# Reshaping a minibinder's interface with a ribonuclease inhibitor-like protein

The target was ribonuclease inhibitor-like isoform X2 from Bilateria, possibly a single domain of that protein.

Target sequence: MCKLTVQCCESLCSALQSSNCVLRELDLSNNDLQDSGVKKLSDGLKIQHCKLDTLRLSGCMVTEEGCGFLSSALTSNPSHLRELDLSYNHPGDSGVKLLSEQLEDPNYTLDKLNLDHGGHTRITAGPRKCSL

Starting binder sequence: GNLRVLRIPMNVNGKNIVPEFIYDEDDDEEKTTIVIYLLEDEDGEEFYLVFTFTKKGGRPSLKIQSVDVEEDLEAVLQ

This is the structural model for those sequences.
């Protein structure tokens, strides 16, 4: 039921880029964004006007590729995001390593990272729930 | 901040989608605006896309969730 979230991500990206955007927290949990949706969202997060400090993407079918897009966004805009929830996704070993390094690096404001219930492999034990 | 600035225009398959319902709720510490769109998935099945804009302690947040039409929308929005 989450198939339209990519289009929503494009609209959110445009809103995040607006100088009128005051949003601090965005919760997209349990939407089927996949890596392509995360890529669109990450384009918005890179913009210096983006003041988002909390991003929740629990259960969004994000893989290590999506983690790469998020890491690139943080590299471009390291001073705003403080909390990233990627629980119930598939970050893989490389996704975990990449984001954990940014969590530990004092040049980034990121200070809370949730990767719980993510497999280190491409295989997970249970079906993904789409709604809440 | 102005919660209405956060209303995101929706264009799906070349159609501009208007909200089905807008609900406002205020108390002393929290202001909530819920905007609900009625959309169709790829199989033609209807669902609600629910934007919940909240400003608590001056902190603006947005939650987006999908709700099946068969579900109790009131219970989901509690």
């Amino acid at each position: 039921m989450c198939k339209l979230t990519v289009q929503c991500c494009e609209s959110l990206c445009s809103a995040l880029q607006s100088s009128n955007c005051v949003l601090r927290e965005l919760d997209l949990s349990n939407n089927d964004l996949q890596d392509s949706g995360v890529k669109k969202l990450s384009d918005g997060l890179k913009i210096q006007h983006c003041k988002l400090d909390t991003l929740r993407l629990s259960g969004c079918m994000v893989t290590e590729e999506g983690c790469g897009f998020l890491s690139s966004a943080l590299t471009s805009n390291p001073s705003h995001l403080r909390e990233l929830d990627l629980s119930y996704n598939h970050p893989g070993d490389s996704g975990v390593k990449l984001l954990s390094e940014q969590l530990e690096d004092p040049n980034y404001t990121l200070d809370k990272l949730n990767l719980d219930h993510g497999g280190h492999t491409r295989i997970t034990a249970g079906p993904r729930k789409c709604s809440l | 901040g102005n919660l209405r600035v956060l209303r995101i225009p929706m264009n799906v398959n070349g159609k501009n989608i208007v909200p089905e319902f807008i609900y406002d709720e205020d108390d002393d510490e929290e202001k909530t605006t819920i905007v609900i769109y009625l959309l169709e998935d790829e199989d033609g099945e209807e669902f609600y896309l629910v934007f919940t804009f909240t400003k608590k302690g001056g902190r603006p947040s947005l939650k987006i969730q999908s709700v099946d039409v068969e579900e109790d929308l009131e219970a989901v929005l509690q």

Every structure and every effect on binding described here came from computational prediction, and none was measured.

## The surface around target L4 and L23

Round 1 applied G1D+F47L+Q65M to the starting binder, which served as the first reference. Binder G1 had no lasting contact with the target, F47 lay against target M1 and L4, and Q65 only grazed target N31. The variant's predicted engagement with the target remained steady, and the reference was kept.

The smaller L47 still reached target L4 but no longer M1, while D1 and M65 were as uninvolved as their predecessors. Binder I8 also lost touch with target L12. These contacts were probably peripheral, although a combined change can hide effects that cancel.

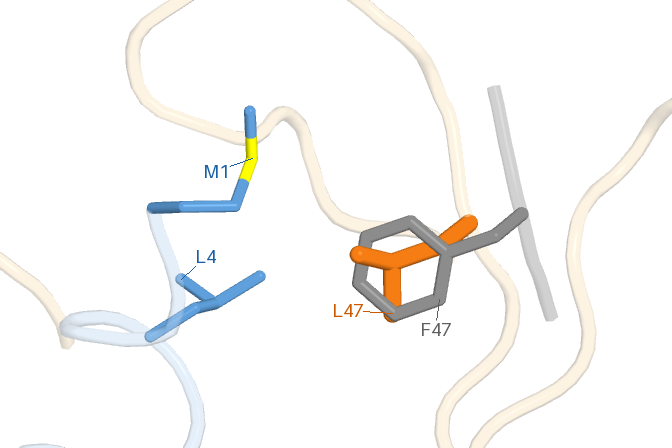
F47L beside target M1 and L4, with the old side chain in gray, the new one in orange and target residues in blue. The close-ups each come from a single predicted structure, whose polar contacts are dashed; the discussion ignores those that don't recur across predictions.

Round 2 made the single substitution L6A in the binder's first strand, where the leucine rested on target L23. The variant was predicted to bind more strongly than the reference, and it took over that role.

A6 had no stable contact of its own, but the binder shifted on the target. Binder M10 now met target S11, Y23 met target V22 and L49 met target L4, while I8 left target S11 and F47 left target L4. Trimming the leucine may have let the binder settle into a better overall fit. A residue that touches the target is not necessarily helping.

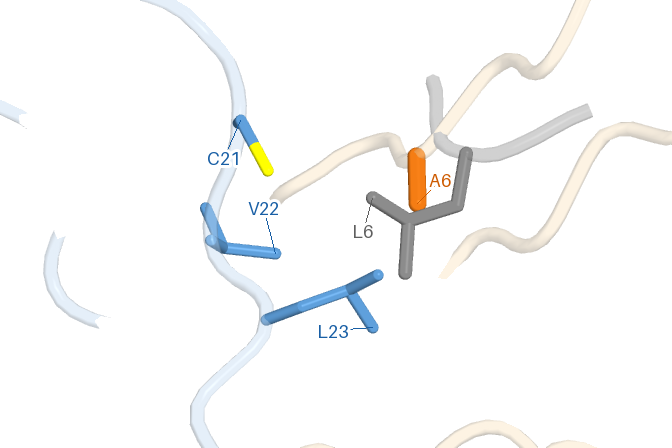
L6A near target C21, V22 and L23.

## The strand pairing along target R24 to D27

Round 3 tested R59H at one end of the binder strand that paired with the target through backbone hydrogen bonds. R59 lay along target R24, formed salt bridges with target E25 and D53, and hydrogen-bonded to target T54. Predicted binding deteriorated after R59H, so the L6A design remained the reference.

H59 kept only the contact with target R24. The pose moved, giving up the contacts that binder M10, Y23 and L49 had gained, while E42 returned to target K3 and F47 to target L4. Histidine is shorter than arginine and mostly neutral, which probably made it a poor partner for this acidic patch.

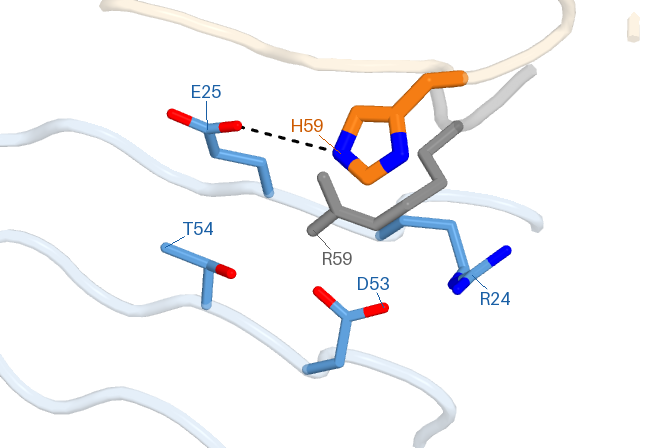
R59H with target R24, E25, D53 and T54.

Round 4 moved one position along, to P60D. The proline nestled against target V22, L23 and R24, and its backbone hydrogen-bonded with target R24 and E25. The modelled effect was to weaken binding greatly, and the substitution was dropped.

D60 preserved the backbone bonds and still touched target V22 and L23, though not R24. In the shifted pose, binder F53 lost target L23, and R59 lost both its contact with target R24 and its salt bridge to target E25. A carboxylate is costly to bury beside nonpolar side chains, and that may have unsettled the neighboring arginine.

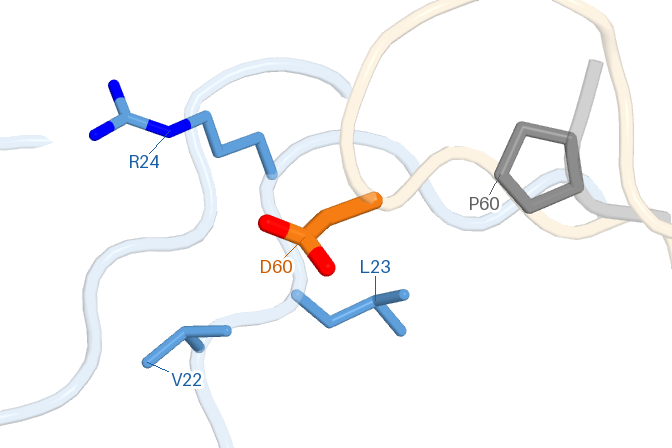
P60D with target V22, L23 and R24, the old binder laid onto the new pose.

Round 5 combined N11Q+L62F+I64E. Binder N11 brushed target Q7, C8 and S11. L62 sat against target L23 and L26, with backbone bonds to target E25 and D27. I64 contacted target L4, L12 and L28, with backbone bonds to target D27 and N31. Predicted engagement faded sharply, and the reference stood.

The variant could not be placed on the target with confidence, so there were no new contacts to read. A charge among the leucines around position 64 was a plausible cause, but its effect could not be separated from the other substitutions.

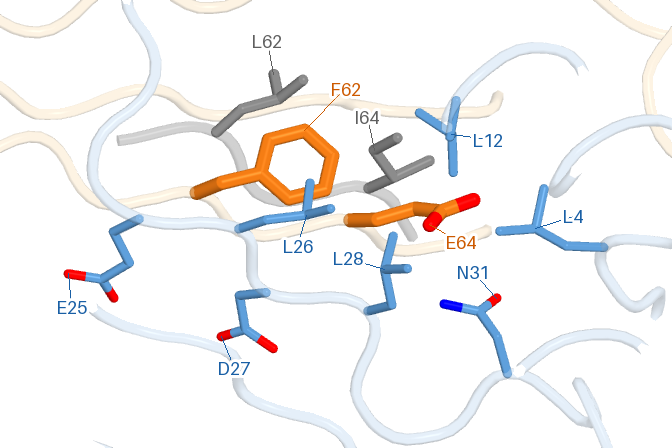
I64E and L62F with target L4, L12, E25 to L28 and N31, the variant laid onto the earlier design's pose.

Round 6 introduced P9Q+M10Q+L62H. The backbone of binder P9 hydrogen-bonded to target S11, M10 rested on the target helix at C8 and S11, and L62 lay against target L23 and L26. This variant was expected to bind far more weakly than the reference and was set aside.

Again no reliable pose emerged. Polar side chains had replaced nonpolar ones at both the helix and the strand pairing, and either change, or the loss of proline's rigidity, could have contributed.

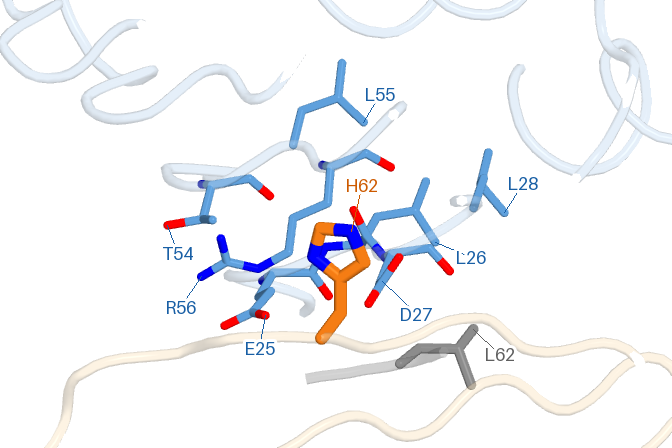
L62H with target E25 to L28 and T54 to R56, the variant laid onto the earlier design's pose.

Round 7 tried I22P+P60A+K63R. Binder I22 made no regular contact with the target, P60 sat against target V22, L23 and R24, and K63 lay against target D27. Predicted binding improved, and this variant, which also carried L6A, became the reference.

P22 stayed out of the interface. A60 kept the backbone bonds and the contacts with target V22 and L23, and R63 added a salt bridge to target D27. That bridge was an appealing explanation, but no substitution here was tested alone. Like aspartate in round 4, alanine gave up the side-chain contact with target R24, which suggested that aspartate's chemistry had mattered more than that loss.

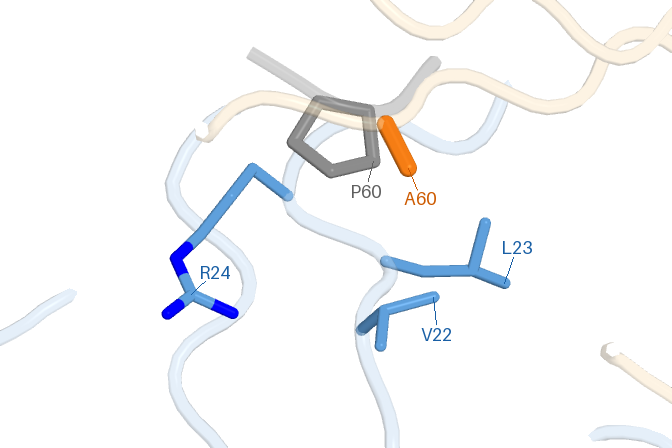
P60A with target V22, L23 and R24.

## The target helix and the neighboring strand

Round 8 made M10K, replacing the methionine that rested on target C8 and S11. Its predicted effect was a large weakening of binding, and the reference was unchanged.

K10 found no steady partner, and the binder moved. Binder I17 now touched target C8 and V18 touched target S11 and L12, while F53 came off target L23. Lysine is about as long as methionine, but its charged tip favors water, so it probably could not hold the same place on the helix.

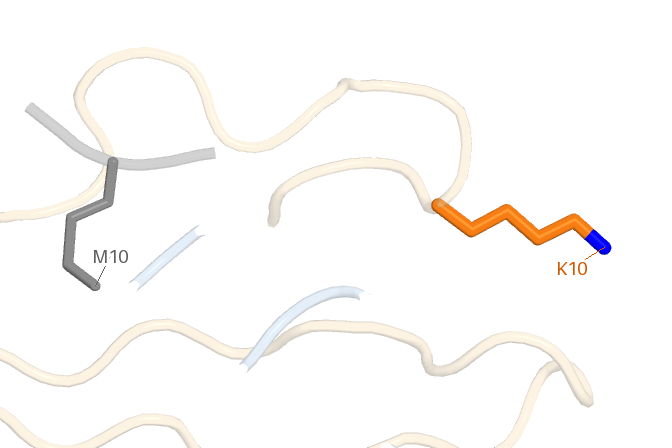
M10K with the old binder laid onto the new pose and no target residue close enough to be drawn.

Round 9 brought together F53L+R59K+L62F. Binder F53 leaned on target L23, R59 engaged target R24, E25, D53 and T54, and L62 contacted target L23 and L26. Modelled engagement fell steeply, and none of the substitutions was kept.

L53 only skimmed target L23. K59 retained target R24 and the salt bridge to D53, but lost E25 and T54. F62 preserved the leucine's contacts, and binder S66 lost its hydrogen bond to target N31. Lysine may have lacked the broad head with which arginine bridged several partners, though the damage could not be assigned to any one change.

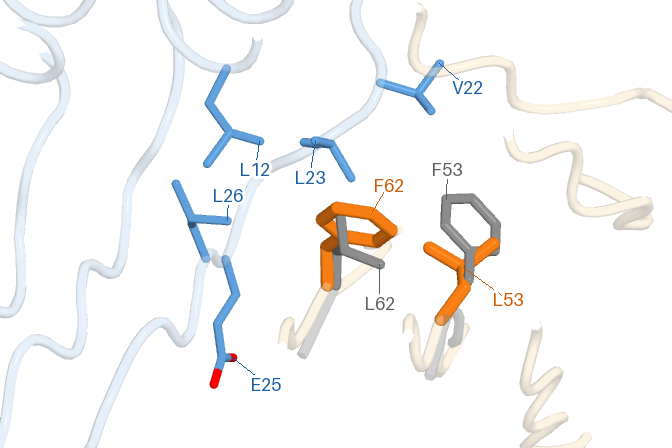
L62F and F53L with target L12, V22, L23, E25 and L26.

Round 10 examined L62F alone, replacing the leucine that faced target L23 and L26. Weaker binding than the reference was predicted, so the leucine stayed.

F62 kept those contacts and the backbone bonds, and it additionally reached target L12. The contacts therefore did not explain the decline, although the rigid ring may have crowded the site. The drop was smaller than in rounds 5 and 9, implying that the accompanying substitutions had added to those losses.

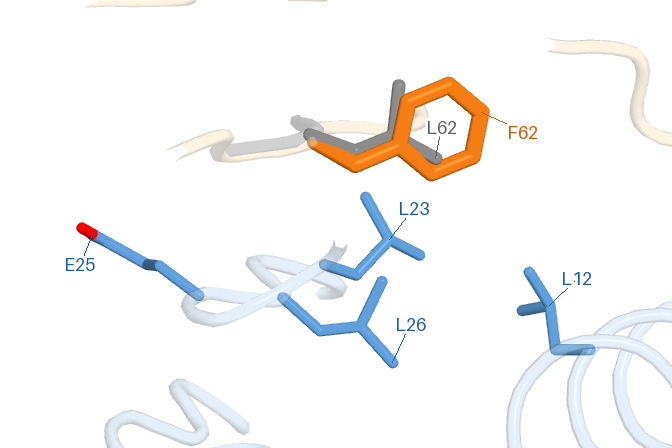
L62F with target L12, L23, E25 and L26.

Round 11 tested E42V in a binder loop, where the glutamate made only glancing contact with target T5. Computed binding remained comparable, and the reference was retained.

V42 had no persistent contact with the target. The position probably lay too far out for its charge to matter much.

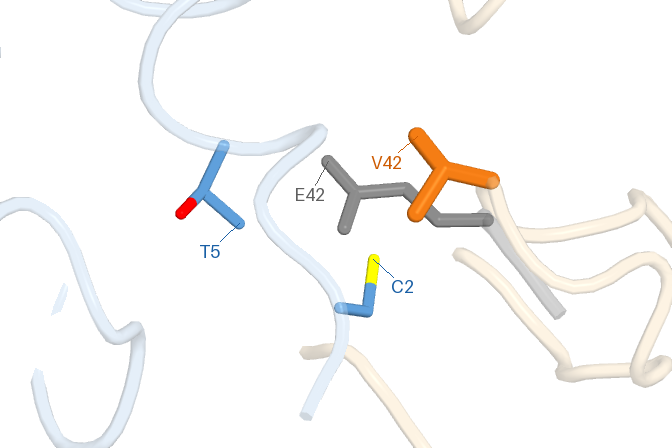
E42V near target C2 and T5.

Round 12 returned to the methionine on target C8 and S11 with M10H. The substitution was predicted to weaken binding greatly and was not carried forward.

H10 lost hold of the helix, and the contacts changed just as they had with lysine: binder I17 and V18 moved onto the helix, and F53 left target L23. Since histidine is mostly neutral, charge alone was unlikely to be the problem. The site seemed to prefer a flexible, nonpolar side chain.

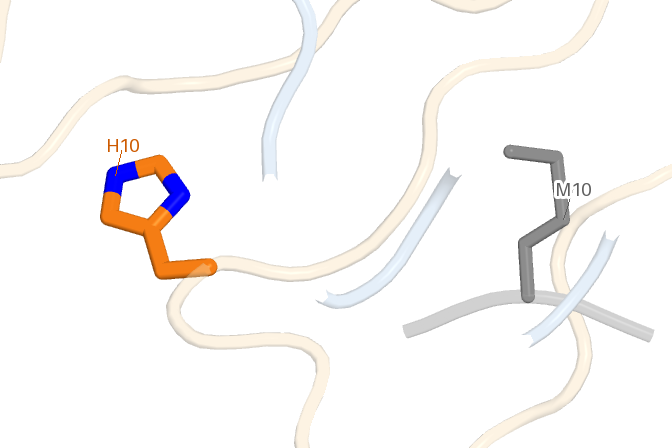
M10H with the old binder laid onto the new pose and no target residue near enough to appear.

Round 13 combined M10W+N11S+I64N. Binder M10 and, more faintly, N11 touched the target helix, while I64 sat among target L4, L12 and L28 and made backbone bonds to target D27 and N31. Predicted engagement faded markedly, leaving the reference in place.

The binder adopted a different pose. W10 contacted target L4, Q7 and C8 and hydrogen-bonded to Q7, but binder S11 and N64 had no stable contacts. Losing the nonpolar anchor at position 64 would fit round 5 as well, though the bulky tryptophan could also have displaced the binder.

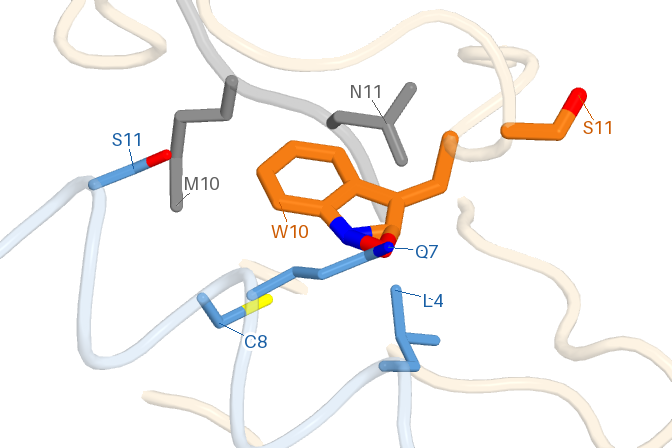
M10W and N11S with target L4, Q7, C8 and S11, the old binder laid onto the new pose.

Round 14 applied A60R+L62I+R63N along the paired strand. Binder A60 touched target V22 and L23, L62 touched target L23 and L26, and R63 formed its salt bridge with target D27. The variant was expected to bind far more weakly than the reference and was discarded.

R60 touched target V22 and hydrogen-bonded to its backbone, but lost target L23 and brought a positive charge close to target R24. Binder R59 also lost its contact with that arginine. I62 kept the leucine's contacts, and N63 exchanged the salt bridge for hydrogen bonds to target D27. Repulsion and the lost charge pair were both plausible causes, since the backbone pairing itself survived.

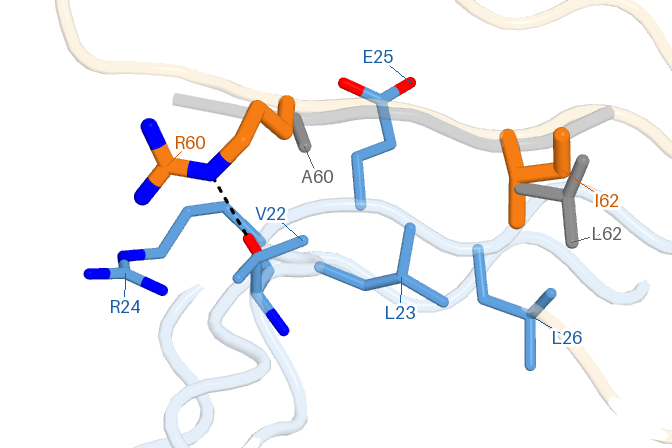
A60R and L62I with target V22, L23, R24, E25 and L26.

## The margin near target K3 to Q7

Round 15 made N13R in a binder loop, where the asparagine just brushed target T5. Modelled binding deteriorated greatly, and the reference held.

R13 merely grazed target Q7, and the larger changes lay elsewhere. Binder M10 lost target S11, and F53 and A60 lost target L23, while V18 gained target S11 and L12 and F21 gained target V22. The residue's own contacts did not account for this. Asparagine may have supported a loop shape that positioned its neighbors.

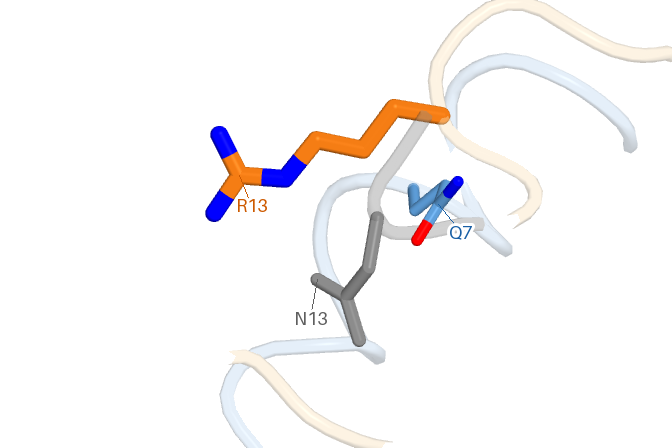
N13R near target Q7, the old binder laid onto the new pose.

Round 16 tested F47W, at a position that had no steady target contact in the reference. The substitution was predicted to leave binding about as it was, and it was not adopted.

W47 reached target K3, and binder I8 picked up target A15. As in round 1, contacts at this margin seemed to count for little.

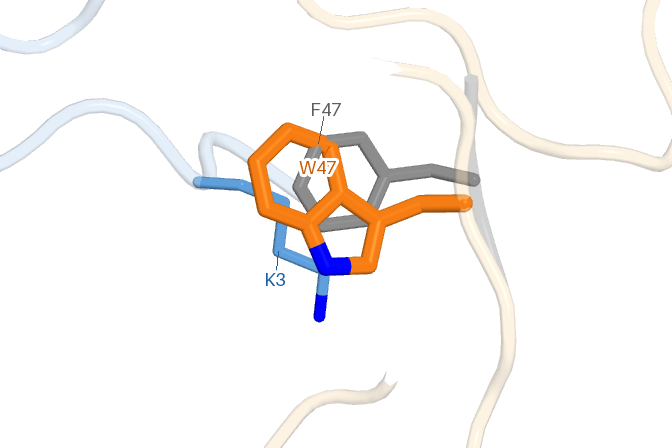
F47W beside target K3.

## The interface as a whole

The best design was the reference from round 7, carrying L6A+I22P+P60A+K63R. Its interface was modelled with confidence, and it was predicted to bind far better than the starting binder.

Final binder sequence: GNLRVARIPMNVNGKNIVPEFPYDEDDDEEKTTIVIYLLEDEDGEEFYLVFTFTKKGGRASLRIQSVDVEEDLEAVLQ

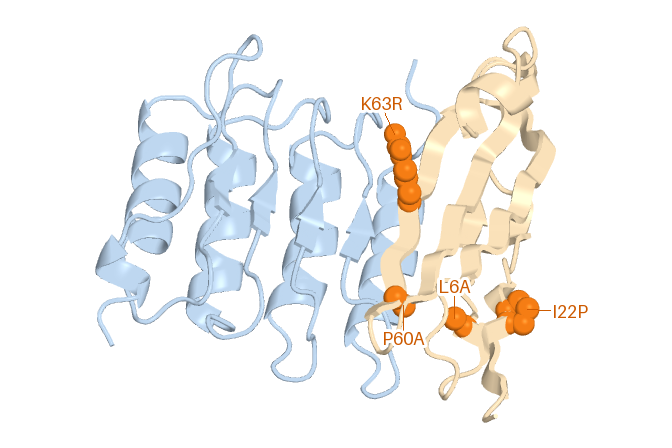
The whole final complex, with the target in pale blue, the binder in pale orange and side chains that differ from the start as orange spheres.

The predictions favored a binder strand that paired backbone to backbone with target R24, E25 and D27, with each side chain suited to the surface it faced. Arginine at binder position 59 served the acidic patch of target E25 and D53. Position 60 accepted compact, uncharged proline or alanine beside target V22 and L23. Leucine at 62 and isoleucine at 64 met the target's leucines, and arginine at 63 paired with target D27, although its benefit was never isolated. Around that strand, the favored design placed a flexible, nonpolar methionine at 10 against the target helix and phenylalanine at 53 against target L23, with a small residue at 6.

The predictions argued against histidine at 59, aspartate at 60, phenylalanine at 62, lysine or histidine at 10, and arginine at 13. Polar residues at 62 or 64 and arginine at 60 also looked unfavorable, but were seen only in combinations. Positions 42 and 47 tolerated the changes tried without predicted gain, and extra contacts alone were no sign of a better design.